# Substitutions in a nanobody designed against a DUF4926 domain-containing protein

The target was a DUF4926 domain-containing protein from Cyanobacteriota.

Target sequence: MSRVSDRPQTAVPSACHIQLAEVMELNDPNQAWQVRSGTVVLCRIVDGVQQCFFTAHAGEVIFGVPTQDSELVAIAIEPATITAIS

Starting nanobody, numbered sequentially: EVQLVESGGGLVQPGGSLRLSCAASGFTFPLHGMSWVRQAPGKGLEWIGRILSRGTLSYNPSLKSLVTISRDNSKNTLYLQMNSLRAEDTATYYCAKRNYRYDVETGILTASNYWGQGTTVTVSS

All structures and effects described here were computed predictions, and real binding may differ.

## H32Y

H32Y, in CDR1, was expected to make little difference relative to the starting design, which remained the reference. Tyrosine kept histidine's hydrogen bond to the backbone of target V23 and added packing against target E25. New contacts near the target's N-terminus may have been offset by the loss of two CDR2 hydrogen bonds to target D28.

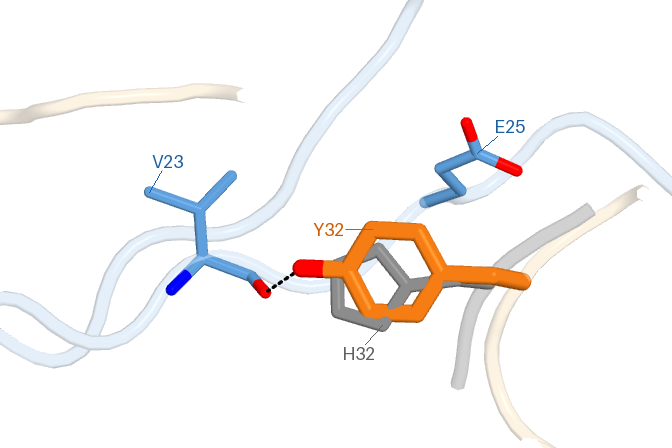
H32Y beside target V23 and E25, with the old side chain gray, the new one orange and target residues blue. Here and below, any dashes link polar atoms that lie close in one sampled model; some don't hold up in repeat predictions, and the text doesn't count them.

## L31K

The CDR1 substitution L31K was expected to hurt. Leucine had rested against target C16, I18, M24 and W33 while forming a backbone-to-backbone hydrogen bond with target E25. Lysine only grazed target E22, and binder T28, H32 and S53 lost their hydrogen bonds to the target. A charged side chain probably suited this hydrophobic patch poorly.

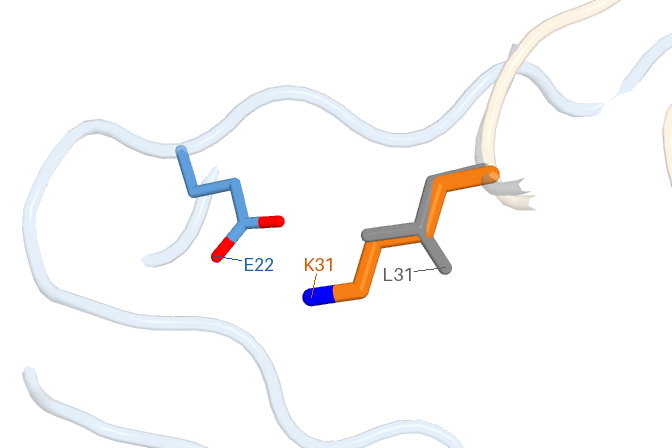
L31K near target E22, with the old binder superimposed on the new pose.

## S53G and R98G

Together, S53G in CDR2 and R98G in CDR3 were expected to hurt greatly. In the reference, the serine hydrogen-bonded to target Q31 and the arginine formed a salt bridge with target E71. Glycine could supply neither side-chain interaction, but the variant could not be placed reliably on the target, and the two effects were not separable.

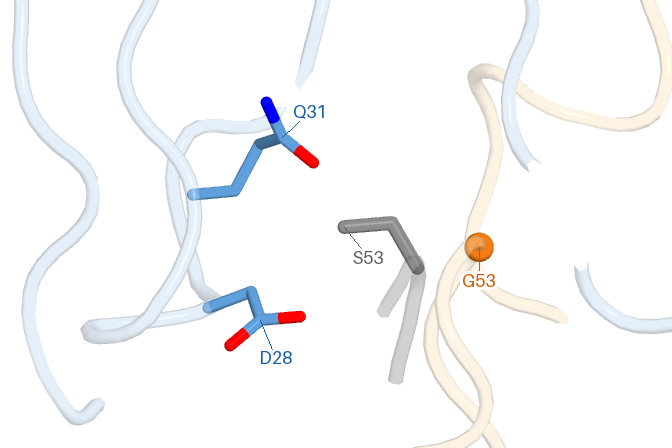
S53G with target D28 and Q31.

## Y100I

In CDR3, Y100I was expected to hurt. Tyrosine had spanned target V23, E25, E71 and V73 and hydrogen-bonded to E71, whereas isoleucine reached only the two valines. Binder L31 and H32 also lost their hydrogen bonds to the target backbone. This partly greasy, partly acidic surface appeared to suit a ring carrying a hydroxyl.

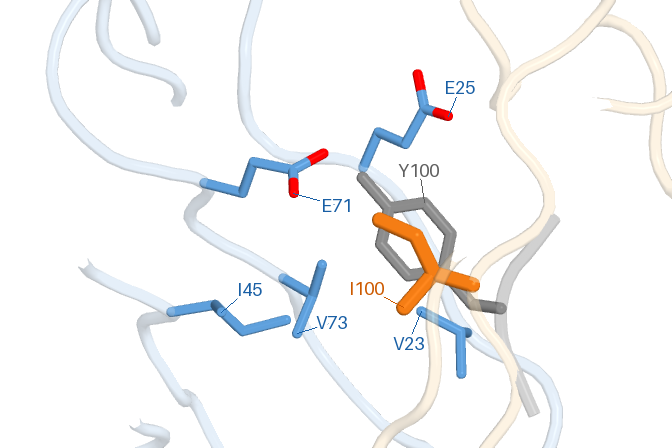
Y100I with target V23, E25, I45, E71 and V73.

## L31D

L31D, in CDR1, was expected to hurt severely. Aspartate made no stable contact in place of leucine's packing and backbone bond, and hydrogen bonds from binder T28, H32 and R54 disappeared. As with lysine, the likely cause was the cost of burying a charge, perhaps compounded here by repulsion from target E22 and E25.

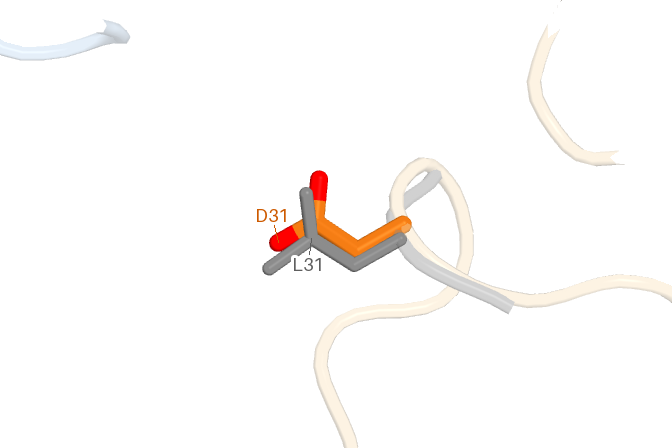
L31D, with the old binder superimposed on the new pose and no target residue near enough to draw.

## L52K

The CDR2 variant L52K was expected to hurt. Lysine retained leucine's packing against target N27 and D28 and added a hydrogen bond to the N27 backbone. Although further contacts formed near the target's N-terminus, binder S53 and G55 lost their bonds to target Q31 and D28, which may have outweighed the gains.

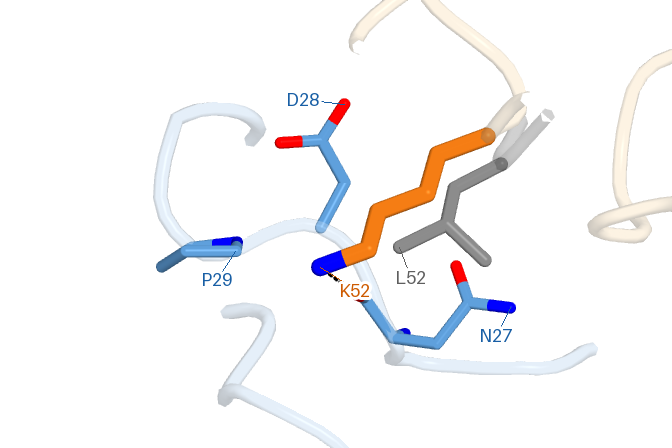
L52K with target N27, D28 and P29.

## S53T

S53T, in CDR2, was expected to help, and this variant became the reference. Threonine preserved serine's hydrogen bond to target Q31, while binder L31 lost its contact with target C16. The contacts did not explain the gain, though a β-branched residue may have steadied the loop.

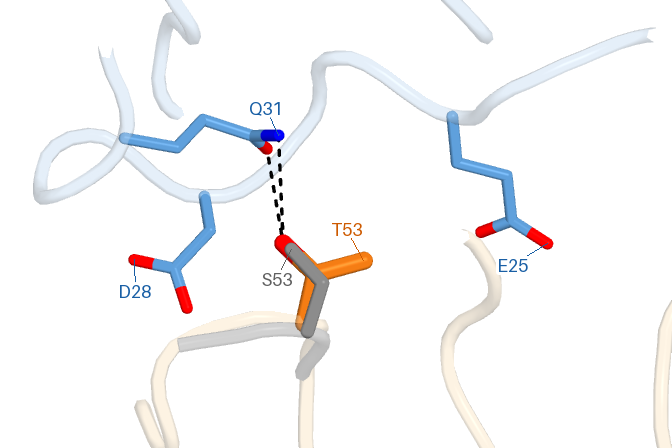
S53T with target E25, D28 and Q31.

## G55F

Further along CDR2, G55F was expected to help and was carried forward with S53T. Phenylalanine made the same backbone hydrogen bond to target D28 as glycine, and binder L52 stopped touching target N27. The ring had no clear packing partner in this structure, leaving the benefit unexplained.

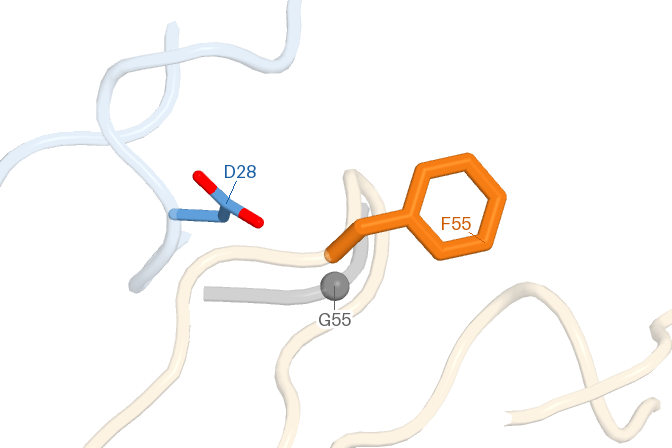
G55F with target D28.

## G107L

No appreciable effect was expected from G107L in CDR3, and the reference was unchanged. Both residues bonded to target Q50 through their backbone, an interaction that needs no particular side chain.

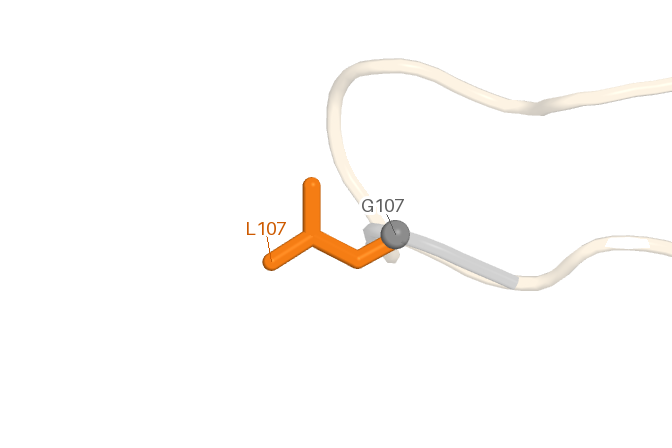
G107L, with no target residue near enough to draw.

## T53N

The CDR2 substitution T53N was expected to hurt greatly. In the current reference, threonine hydrogen-bonded to target Q31 and, through its backbone, to target D28. Asparagine lay against Q31 but made neither bond, suggesting that its longer amide side chain fitted the local geometry poorly.

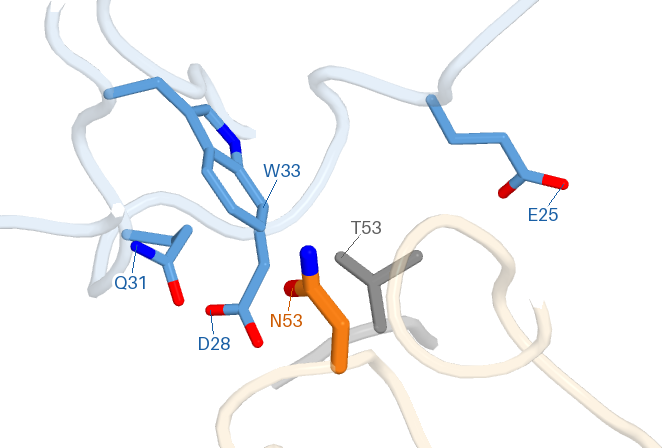
T53N with target E25, D28, Q31 and W33.

## T56H

T56H, also in CDR2, was expected to hurt. Histidine kept the backbone bond to target D28 and touched target P29, but gave up threonine's side-chain hydrogen bonds to target D28 and N30. A small hydroxyl group seemed better matched to this polar loop. Contacts also shifted elsewhere, with binder L31 leaving target W33.

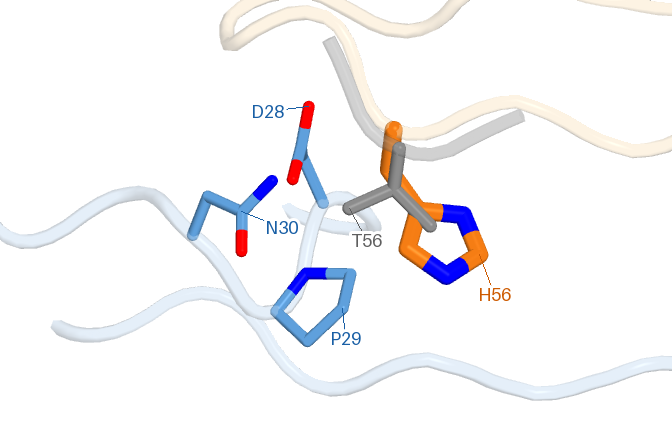
T56H with target D28, P29 and N30.

## Y100L

In CDR3, Y100L was expected to hurt substantially. Leucine still met target V23 and E25 but lost tyrosine's contacts with target I45, E71 and V73, including the hydrogen bond to E71. As with isoleucine, hydrophobicity apparently could not replace the ring's reach and polar tip.

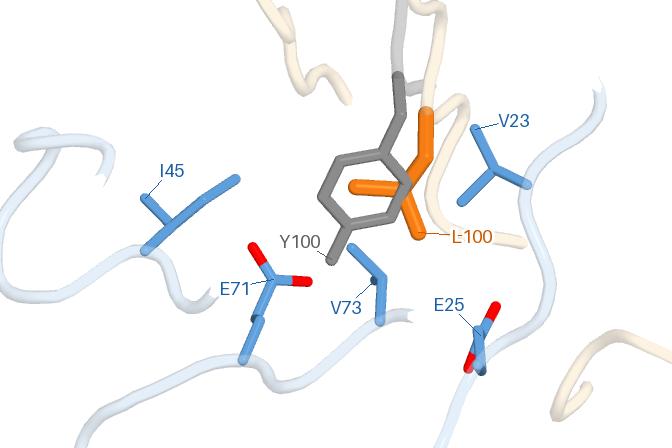
Y100L with target V23, E25, I45, E71 and V73.

## L31V

L31V, in CDR1, was expected neither to help nor to hurt and was not retained. Valine reproduced leucine's packing against target C16, M24 and W33 and its backbone bond to target E25. Set beside the lysine and aspartate variants, this suggested that nonpolar character mattered more than exact size.

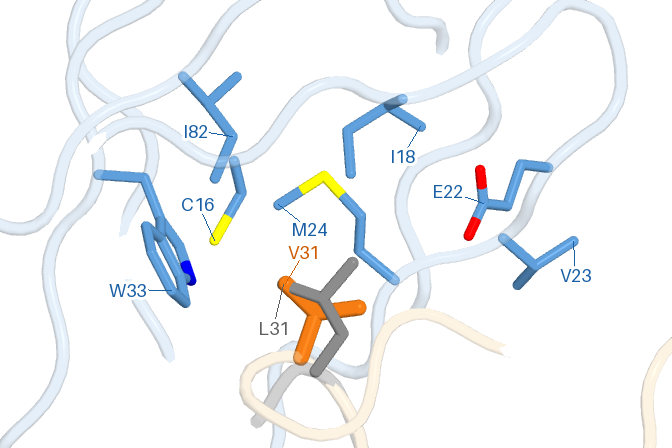
L31V with target C16, I18, E22, V23, M24, W33 and I82.

## R54G and G107L

Combining R54G in CDR2 with G107L in CDR3 was expected to help, and both entered the reference. The two positions kept their backbone bonds to target D28 and Q50, respectively. Arginine's packing against target D28, N30 and Q31 vanished, as did the bond from binder T53 to Q31, while binder L52 regained target N27.

Because G107L alone had been neutral, the gain probably depended on R54G, by itself or in combination. Glycine may have let the loop turn more easily, although the contacts did not establish this.

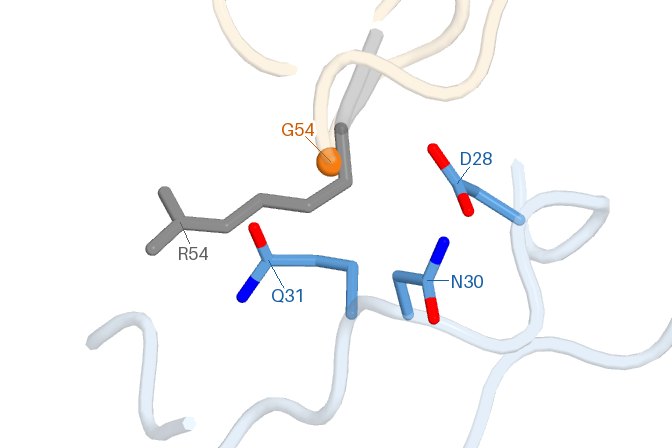
R54G with target D28, N30 and Q31.

## P30F

The CDR1 substitution P30F was expected to be neutral and was not kept. Proline had only brushed target W33, whereas phenylalanine lay against target V12, P13, C16 and W33. Binder L31 lost its contact with target C16, so the ring may partly have replaced existing packing.

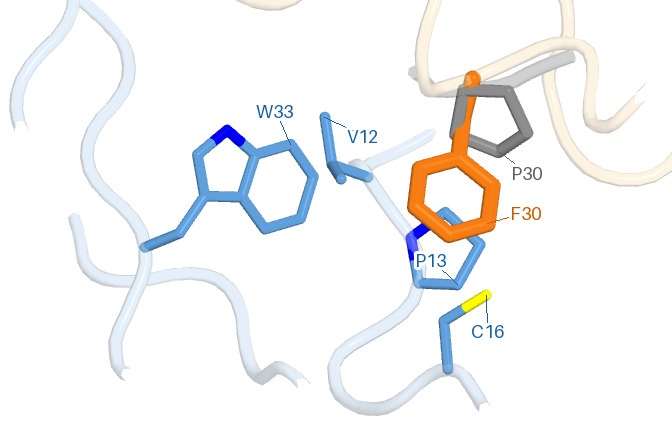
P30F with target V12, P13, C16 and W33.

## G54E and Y102F

G54E in CDR2, paired with Y102F in CDR3, was expected to hurt severely. Glutamate kept the backbone bond to target D28 and added contacts with target N30 and Q31, while phenylalanine covered target A21 and I75 as tyrosine had. An acid near D28 or the missing tyrosine hydroxyl could have been responsible, but neither substitution was tested alone.

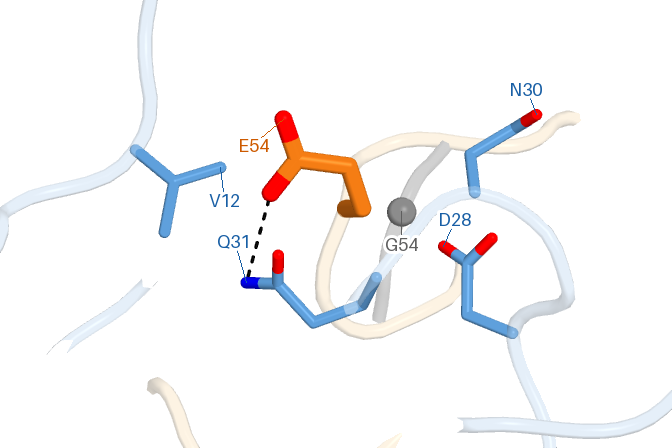
G54E with target V12, D28, N30 and Q31.

## T53V

Little change was expected from T53V in CDR2, and the reference kept threonine. That residue no longer bonded to target Q31 and made only glancing contacts, while the similarly shaped valine rested against Q31. In this background, a compact branched shape seemed to matter more than the hydroxyl.

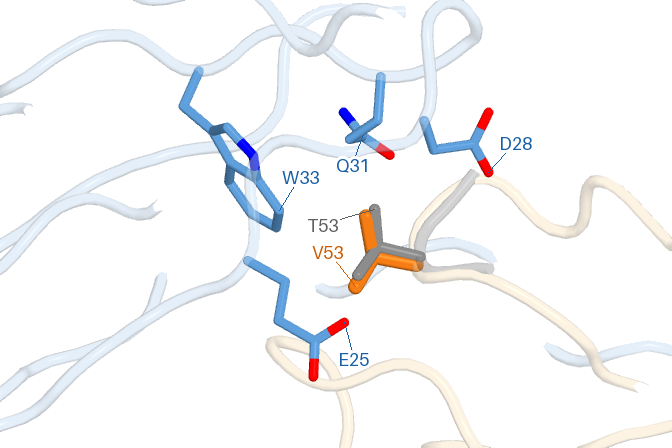
T53V with target E25, D28, Q31 and W33.

## L52I and F55L

The CDR2 pair L52I and F55L was expected to hurt. Isoleucine preserved the contacts with target N27 and D28. Binder F55 by now lay against target Q9 besides bonding to D28, whereas leucine merely skimmed target T10 and D28. That loss was a plausible cause, but a contribution from L52I could not be excluded.

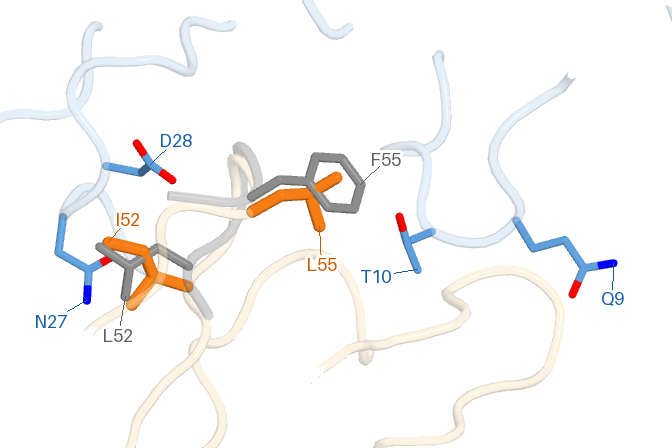
L52I and F55L with target Q9, T10, N27 and D28.

## Y100V

Y100V, in CDR3, was expected to hurt. Of tyrosine's partners, valine retained only target V23, and the hydrogen bond to target E71 was gone. New packing by binder R98 and L109 apparently did not compensate for a side chain too short to span the site.

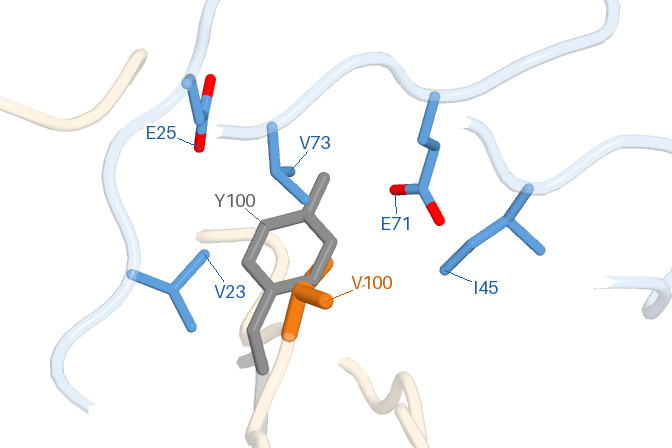
Y100V with target V23, E25, I45, E71 and V73.

## The design with S53T, R54G, G55F and G107L

The best design carried these four substitutions, which together were expected to help greatly relative to the start. Its interface was predicted with confidence.

Final sequence: EVQLVESGGGLVQPGGSLRLSCAASGFTFPLHGMSWVRQAPGKGLEWIGRILTGFTLSYNPSLKSLVTISRDNSKNTLYLQMNSLRAEDTATYYCAKRNYRYDVETLILTASNYWGQGTTVTVSS

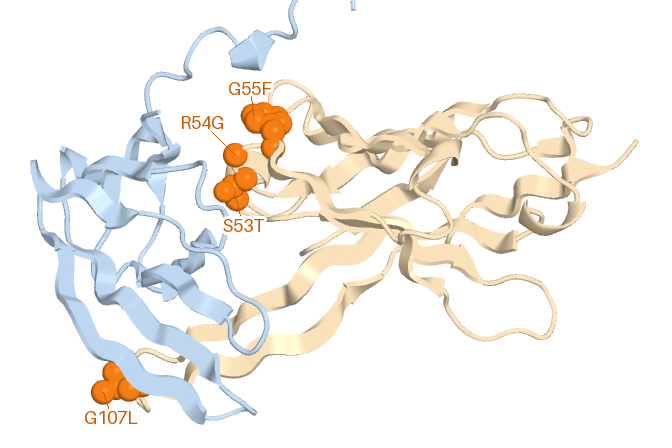
The whole final complex, with the target pale blue, the binder pale orange and side chains that differ from the start as orange spheres.

## What the predictions favored

In CDR1, the predictions favored leucine or valine at binder position 31, set against target C16, M24 and W33 and accompanied by hydrogen bonds to the target strand from E22 to E25. In CDR3, they favored tyrosine at 100, which covered target V23, I45 and V73 while bonding to target E71, the salt-bridge partner of binder R98. Binder Y102, V104 and L109 extended the hydrophobic contact, and position 107 accepted glycine or leucine.

CDR2 held target D28 largely through the backbone of binder positions 54 to 56. The preferred arrangement was leucine at 52, threonine or valine at 53, glycine at 54 (tested with leucine at 107), phenylalanine at 55 and a hydrogen-bonding threonine at 56.

The predictions disfavored a charge at binder position 31, lysine at 52, asparagine at 53, histidine at 56 and aliphatic residues at 100, as well as the pairs S53G/R98G, G54E/Y102F and L52I/F55L. Added contacts alone were a poor guide to predicted improvement.